# Fitting a nanobody to an acidic surface

How does a binder grip a surface where exposed hydrophobic side chains lie among aspartates and glutamates? Covering the former is usually favorable, but stripping water from the latter is costly unless they find new partners. This is the problem posed by the target, a DUF2262 domain-containing protein from Bacillota.

Target sequence: MNFDESLQQYTYEHEGVTFVWDEEPDCDFIDKVELLSKNYQENLNRIINFMLADLKEMYGEVSEEDVKNKLGKPIIDYNQGIVSYCEQTFDDWHLFEFEFLDDQFETLKCFSVNG

Starting nanobody: QVQLVESGGGLVQAGGSLRLSCAASGFISDFYRMGWYRQAPGKQRELVAAIAESGTTTYGDSVKGRFTISRGNAKNTVYLQMNSLSVEDTAVYYCARKDLFPSSRRAFSFQAYWGQGTQVTVSS

The predicted pose of the binder on its target:
């Protein structure tokens, strides 16, 4: 677990998912983020389908397989309920983000492309 | 503040090779993309190559297979190996870095940094 001075947040990576949060976490938080990492991976198809229409509108012909290959590693801000993709390869400039309202990623909203 | 220092540009004959390097210093994020853009006279600046913190690389279409971006032993350094150079590669090459910063507690943004540029000239 590290503190990132640029983000002013604590960071933890588990199985290709990076978590950030504002305050020093307690030990129960680590168990929770590891479970959340598993939930992210298990629900990745739902997450991809949520954003697919917007990505098609912006980048043209985009398949689910394209999204899987081009999203890159997620950064999850658990306190804010936001997932960000700073390593996406659809283009070389933009950051993708969306909000999640539950630990199972069942309710997703506000997909955006920021740059 | 972040500083980017490029080196390795110059004059080279067509078919030749050149290696550019760029070192970032100052207060930098662990969440970043770094690489090279180029601009020829009268043209828009274009992506040449970039590498993310994870090691994921992206290349411009005109340089695929000829140029390779890599990271050095120092985590804040990138190299661009340029092979099979042609006159069309003549440009000012800019090191660029985008670091992730908070823009609000509910979102991030990229902060972009640019080097001064280094001239690459390919003679026929």
């Amino acid at each position: 677990m590290n503190f990132d001075e640029s983000l002013q947040q604590y960071t933890y990576e588990h199985e290709g998912v990076t978590f950030v949060w504002d305050e020093e976490p307690d030990c129960d938080f680590i168990d929770k983020v590891e479970l959340l990492s598993k939930n992210y991976q298990e629900n990745l198809n739902r997450i991809i389908n949520f954003m697919l229409a917007d990505l098609k509108e912006m980048y043209g012909e985009v398949s689910e397989e394209d999204v899987k290959n081009k999203l890159g590693k997620p950064i999850i801000d658990y306190n804010q309920g936001i997932v960000s993709y700073c390593e996406q390869t659809f283009d070389d400039w933009h950051l993708f983000e969306f909000e999640f309202l539950d630990d199972q990623f069942e309710t997703l909203k506000c997909f955006s492309v920021n740059g | 503040q972040v500083q980017l220092v490029e080196s390795g540009g110059g004059l080279v004959q067509a078919g030749g090779s050149l290696r550019l390097s760029c070192a970032a210093s100052g207060f930098i994020s662990d969440f970043y993309r770094m690489g090279w853009y180029r601009q020829a006279p009268g043209k828009q600046r274009e992506l040449v190559a970039a590498i993310a913190e994870s090691g994921t690389t992206t290349y411009g279409d005109s340089v695929k297979g000829r140029f390779t971006i890599s990271r050095g032993n120092a985590k804040n350094t990138v190299y661009l190996q340029m092979n099979s150079l042609s006159v069309e590669d003549t440009a000012v090459y800019y090191c660029a870095r985008k670091d992730l910063f908070p823009s609000s507690r509910r979102a991030f943004s990229f902060q972009a940094y640019w080097g001064q540029g280094t001239q690459v000239t390919v003679s026929s």

All structures here are predicted, and every binding outcome is computed from them rather than measured. Each step alters the working design, meaning the best so far, and its swaps are kept only if they improve on it. Numbering is sequential along each chain and follows no antibody scheme.

## 1. R105L/A112L

In the binder's CDR3, Arg105 has no stable partner, while Ala112 rests against target Trp93. What does leucine do at both positions?

Predicted affinity is lower. Leu112 still meets the tryptophan and Leu105 stays unengaged, but contacts shift around target Asp92, which gains a salt bridge from binder Arg33 and loses packing from Leu47. Extra bulk at 112 may be responsible, though neither swap is tested alone.

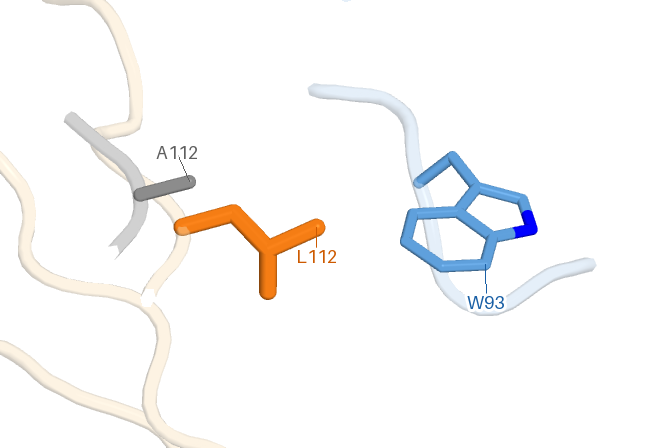
A112L beside target Trp93, with the old side chain gray, the new one orange and target residues blue. Each close-up shows one of several predicted models, with close polar atoms joined by dashes; the text goes by what most predictions agree on, which may be fewer bonds.

## 2. F27Q/F31A

In CDR1, Phe27 lies against target Glu5 and Ser6, and Phe31 covers target Asp4, Leu7, Thr11, Thr18 and Ile75. What follows when both rings are replaced?

The pair is predicted to be deleterious. The modelled pose is too uncertain to give contacts, so lost packing is only a plausible explanation.

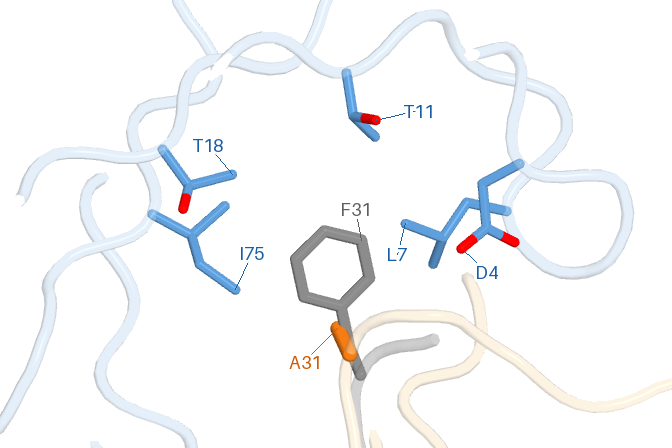
F31A with target Asp4, Leu7, Thr11, Thr18 and Ile75.

## 3. F110L

Phe110 in CDR3 packs against target Cys86 and Leu95. How does the smaller leucine compare?

The swap is predicted to be neutral and is not kept. Leu110 contacts target His94 and Leu95, suggesting that an aliphatic side chain can do the ring's job.

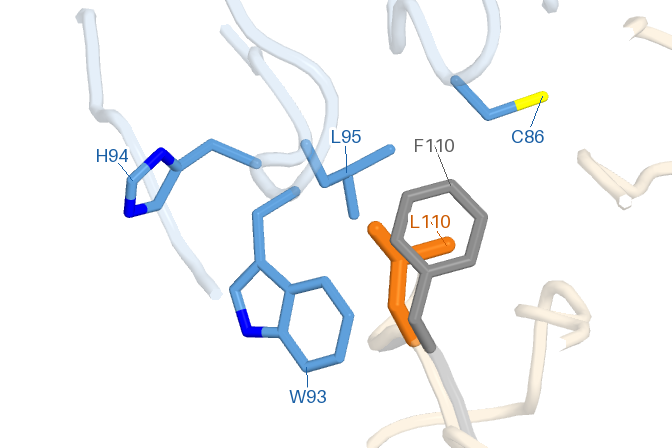
F110L with target Cys86, Trp93, His94 and Leu95.

## 4. R105K

Binder Arg105 makes no lasting contact with the target. Does it matter if lysine carries its charge?

Predicted affinity is essentially unchanged, and arginine stays. Lys105 finds no partner either, as expected of a conservative swap outside the contact area.

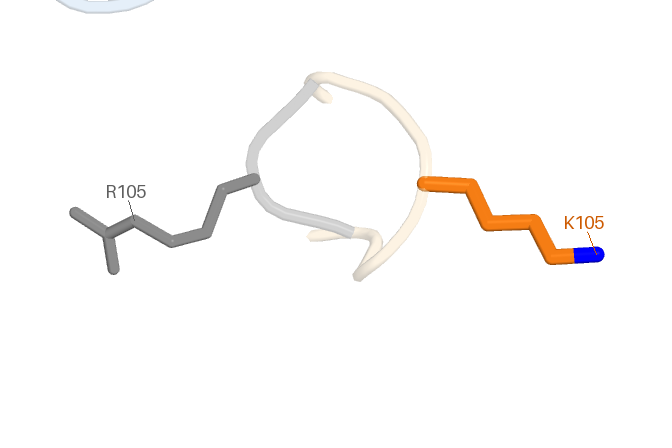
R105K, with the old binder laid onto the new pose and no target residue near enough to draw.

## 5. F31T

Binder Phe31 spans the patch around target Leu7 and Ile75. How does a small, branched threonine fare there?

This variant is predicted to bind much more weakly, and it cannot be placed reliably on the target. The single swap implicates Phe31 directly, probably because threonine covers far less nonpolar surface.

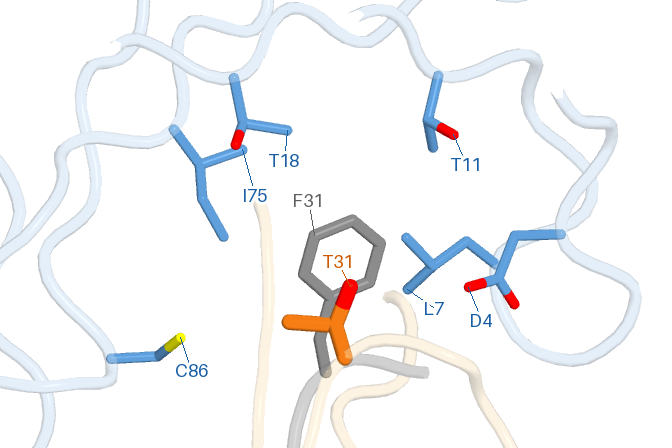
F31T with target Asp4, Leu7, Thr11, Thr18, Ile75 and Cys86.

## 6. D30E

Asp30 in CDR1 sits near target Asp4, another negative charge. What does lengthening it to glutamate do?

The calculation has no clear preference, so the swap is dropped. Glu30 remains near the same aspartate, presumably leaving any repulsion in place.

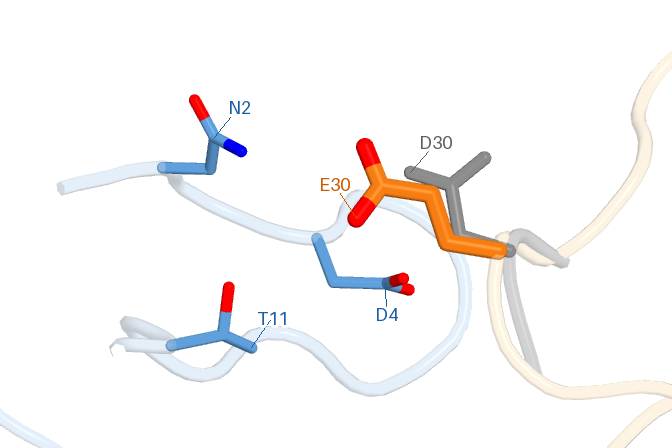
D30E with target Asn2, Asp4 and Thr11.

## 7. D30K

What if binder Asp30, still beside target Asp4, becomes a positively charged lysine?

Predicted affinity is higher, and D30K enters the working design. Lys30 only grazes the aspartate, so relief of repulsion is a likelier cause than direct pairing. Elsewhere, binder Ser29 gains a hydrogen bond to target Ser6, and binder Arg106 a salt bridge to target Glu99.

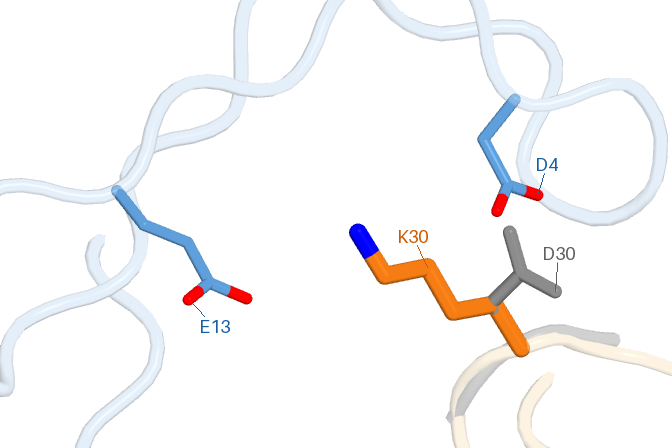
D30K with target Asp4 and Glu13.

## 8. S54N

Ser54 in CDR2 hydrogen-bonds to target Glu87 through both backbone and hydroxyl. What happens with asparagine?

The swap is strongly disfavored by the calculation. Asn54 bonds to the glutamate through its side chain, but the backbone bonds from binder positions 53 and 54 disappear. The larger residue probably disturbs the loop's close fit around the carboxylate.

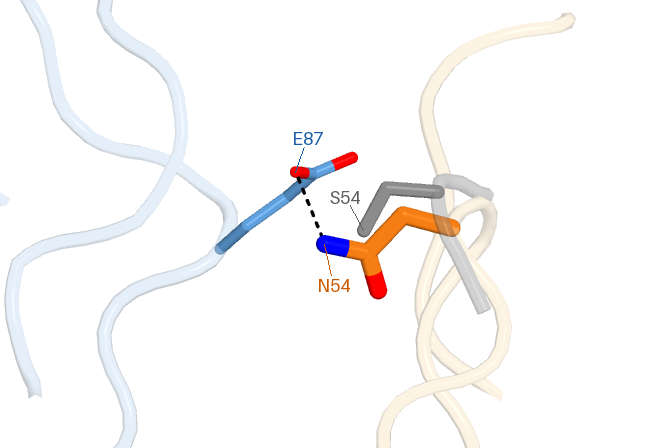
S54N with target Glu87.

## 9. R106H

Arg106 in CDR3 forms salt bridges with target Glu97 and Glu99 and hydrogen bonds with target Cys110 and Ser112. How does histidine compare?

The two are about equal by the score, and arginine stays. His106 hydrogen-bonds to target Glu97 and packs against target Asn114, while the backbone of binder Ala107 also bonds to that glutamate. These contacts may offset the lost salt bridges.

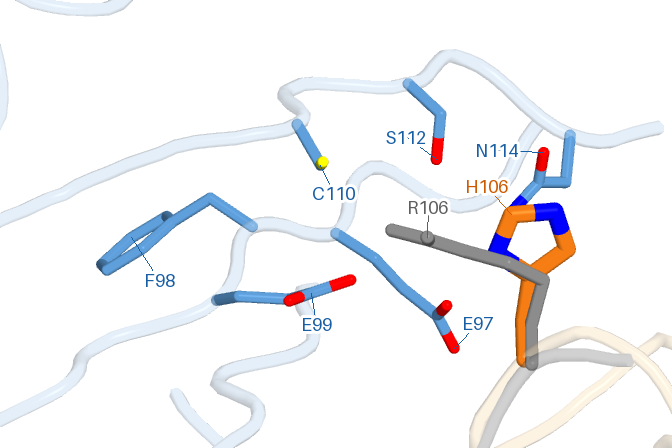
R106H with target Glu97, Glu99, Cys110, Ser112 and Asn114.

## 10. F108W

Phe108 in CDR3 lies against target Leu7, Ile75 and Ser84. What does a larger ring system bring?

Predicted affinity is lower. Trp108 keeps those contacts and reaches target Val20, but binder Arg106 loses its salt bridge to target Glu97. Accommodating the indole may cost more than its extra packing returns.

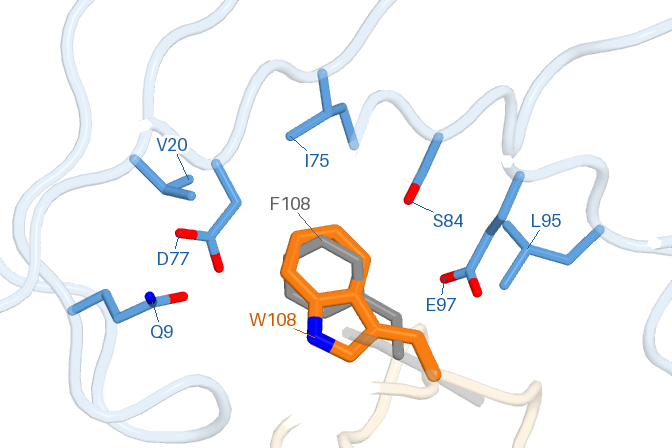
F108W with target residues including Val20, Ile75, Ser84 and Glu97.

## 11. S54K

Binder Ser54 holds target Glu87 with hydrogen bonds. How does lysine fare beside this acid?

The variant is inferior by the score. Lys54 keeps the backbone bond and forms a salt bridge with target Glu13, but the hydroxyl's bond is gone. Together with S54N, this suggests that serine's compact geometry matters more here than charge.

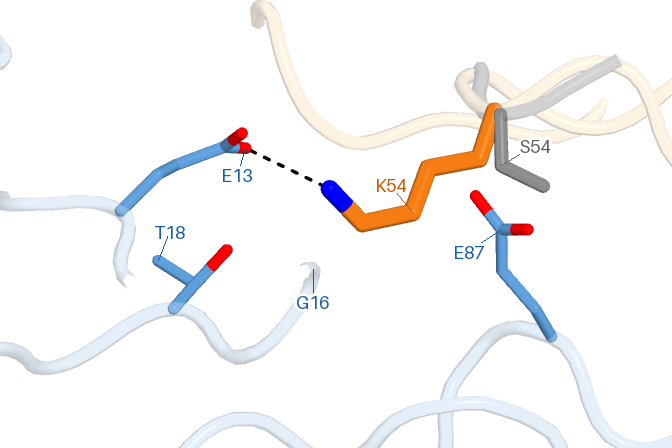
S54K with target Glu13, Gly16, Thr18 and Glu87.

## 12. A52T/F108Y

Ala52 in CDR2 touches target Glu87, and binder Phe108 sits on target Leu7, Ile75 and Ser84. What if both become hydroxyl-bearing residues?

The design is predicted to bind more tightly, and both swaps are kept. Thr52 packs against the same glutamate. Tyr108 now lies against target Ile82, hydrogen-bonds to target Gln9 and Asp77, and adds a backbone bond to target Asn114. Those polar partners could explain the gain, but the two swaps' contributions cannot be separated.

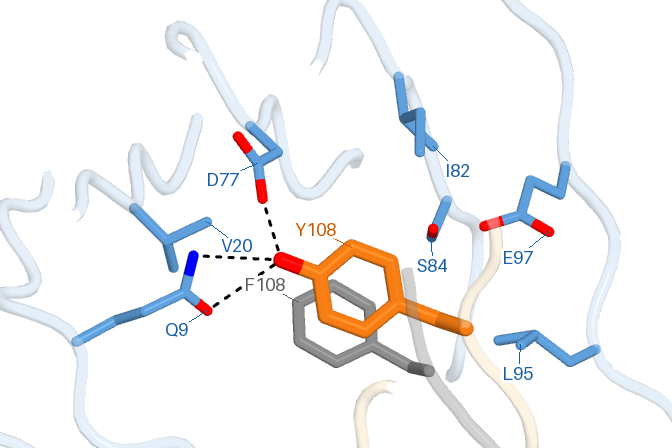
F108Y with target residues including Gln9, Asp77, Ile82 and Glu97.

## 13. F110K

Binder Phe110 now contacts target Cys86, Trp93, His94 and Leu95. What does a positive charge do here?

Predicted affinity is far lower. Lys110 bonds to the backbone of target Trp93 and touches target Gly115, but gives up the ring's packing. Since leucine is tolerated, this spot appears to need nonpolar character despite the target's overall acidity.

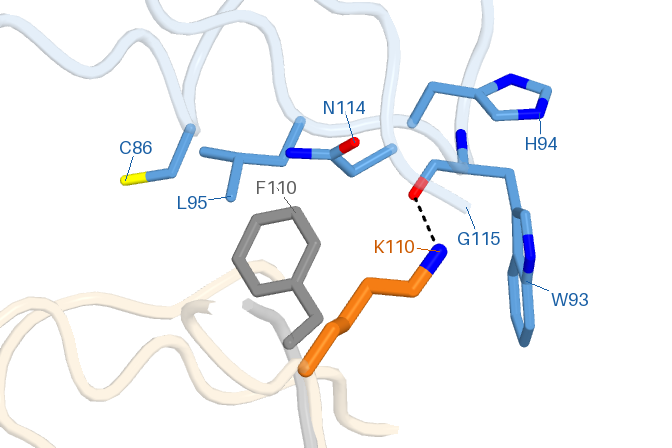
F110K with target Cys86, Trp93, His94, Leu95, Asn114 and Gly115.

## 14. P102Q

Pro102 in CDR3 rests on target Leu7. What comes of trading its rigid ring for a flexible glutamine?

The swap is predicted to be beneficial and joins the working design. Gln102 only brushes target Leu7, Gln9, Asp22 and Asp77, which hardly explains the result. The effect may be indirect, since CDR1 gains hydrogen bonds to target Asp4 and Ser6.

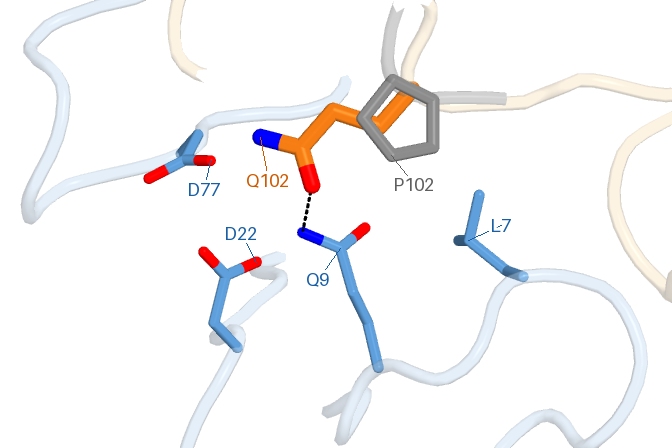
P102Q with target Leu7, Gln9, Asp22 and Asp77.

## 15. T52N

Binder Thr52 leans on target Glu87. How does an amide side chain compare?

The calculation disfavors it. Asn52 still touches the glutamate, but binder Glu53 loses its backbone bond to it, as with S54N. Again the shape of CDR2 seems easily disturbed.

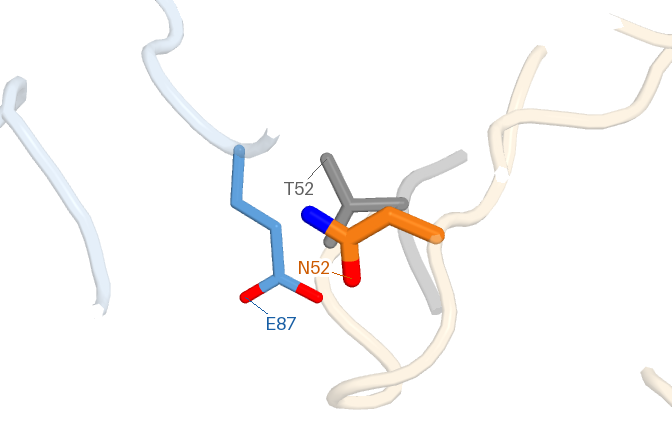
T52N with target Glu87.

## 16. K98R/Y108L

Lys98 in CDR3 packs against target Trp93 and bonds to its backbone, while binder Tyr108 bonds to target Gln9 and Asp77. What happens with arginine and leucine in their places?

The variant is predicted to bind more weakly. Arg98 keeps the packing without the bond, and Leu108 merely skims target Leu7, Ser84 and Leu95. Both positions lose hydrogen bonds, so either could account for the decline.

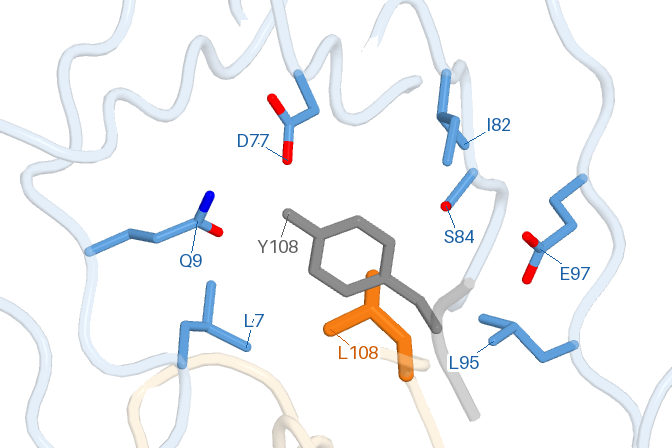
Y108L with target residues including Leu7, Gln9, Asp77, Ser84 and Leu95.

## 17. F27L/F110L

Binder Phe27 now contributes just a backbone bond to target Ser6, while binder Phe110 covers target Cys86 and Trp93 through Leu95. What if both become leucine?

The pair is favored by the calculation and carried forward. Leu27 keeps the backbone bond and packs against target Glu5 and Ser6, and Leu110 contacts target His94 and Leu95. The neutral result in step 3 hints that F27L matters more, but that comparison involves an earlier working design.

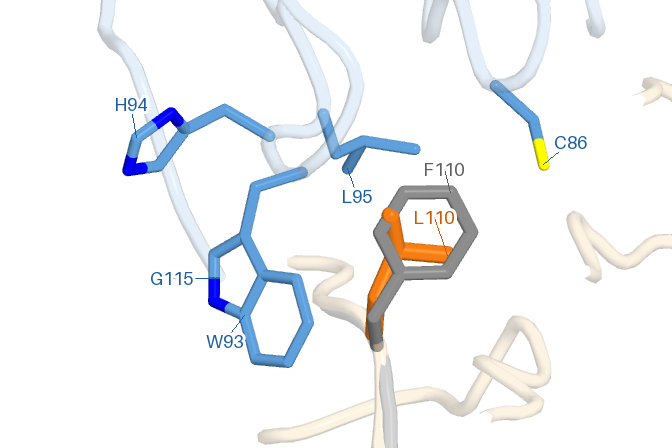
F110L with target Cys86, Trp93, His94, Leu95 and Gly115.

## 18. Y108S

Binder Tyr108 reaches target Gln9, Asp77 and Ile82. How does serine, a hydroxyl without the ring, perform?

It is predicted to be strongly deleterious. Ser108 bonds to target Glu97 but loses all three of those partners. The ring probably both supplies packing and holds the hydroxyl at the necessary distance.

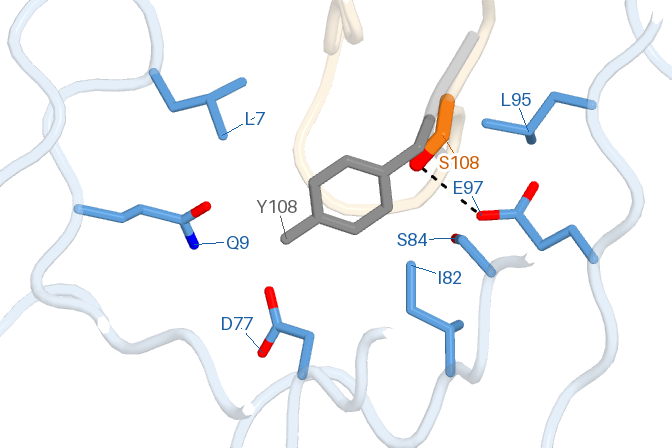
Y108S with target residues including Gln9, Asp77, Ile82 and Glu97.

## 19. Y32H

Tyr32 in CDR1 makes only glancing contact with target Cys86. Does histidine change anything?

Predicted affinity stays about level, and tyrosine remains. His32 is similarly peripheral, near target Cys86 and Glu87. Binder Thr52 gains a bond to that glutamate while binder Glu53 loses its salt bridge to target Lys73, changes that may cancel.

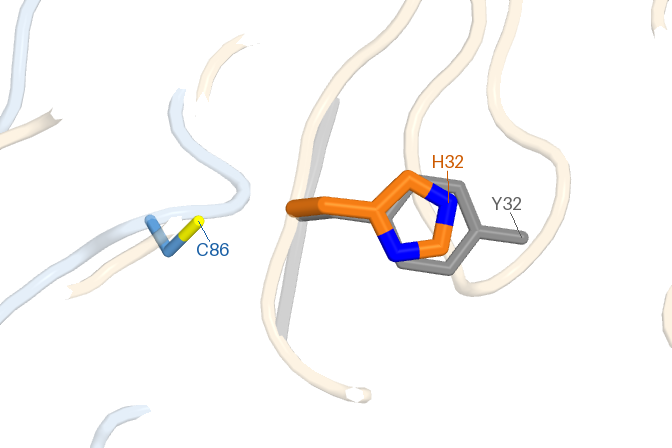
Y32H with target Cys86.

## What the predictions favor

The best design comes from step 17 and carries F27L/D30K/A52T/P102Q/F108Y/F110L. Its predicted affinity is far higher than the starting nanobody's, and its interface is modelled with confidence.

Final sequence: QVQLVESGGGLVQAGGSLRLSCAASGLISKFYRMGWYRQAPGKQRELVAAITESGTTTYGDSVKGRFTISRGNAKNTVYLQMNSLSVEDTAVYYCARKDLFQSSRRAYSLQAYWGQGTQVTVSS

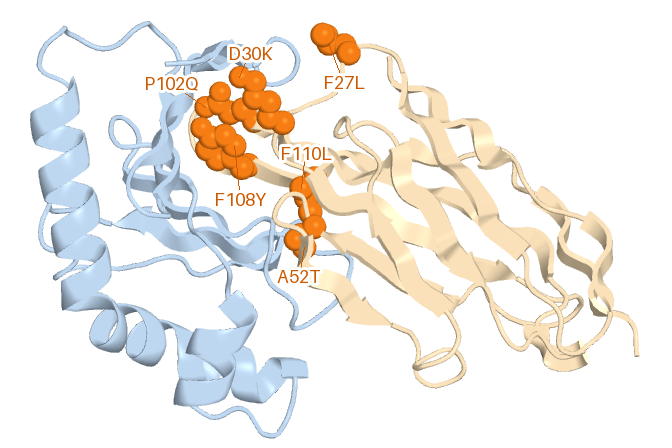
The final complex, with the target pale blue, the binder pale orange and side chains that differ from the start as orange spheres.

The predictions favor a binder that covers the target's nonpolar spots. That means a broad hydrophobic side chain such as phenylalanine at 31, over target Leu7 and Ile75, and leucine or phenylalanine at 110, against target Leu95. Binder Arg33, Tyr37, Leu47, Lys98, Ala112 and Trp114 surround target Asp92 and Trp93, though none is tested alone.

At the polar spots, the calculation favors fit. Tyrosine at 108 reaches target Gln9 and Asp77, and serine at 54, with threonine or alanine at 52, lets CDR2 hold target Glu87. Lysine is preferred to an acid at 30, near target Asp4, and glutamine to proline at 102, where it bonds to target Gln9 in the final model.

The swaps to avoid, by these predictions, are those that shrink binder positions 31 or 108, put tryptophan at 108, or bring asparagine to 52 or 54. Positive charge is no general remedy for this acidic surface, since lysine is disfavored where it replaces a well-placed hydroxyl at 54 or hydrophobic packing at 110.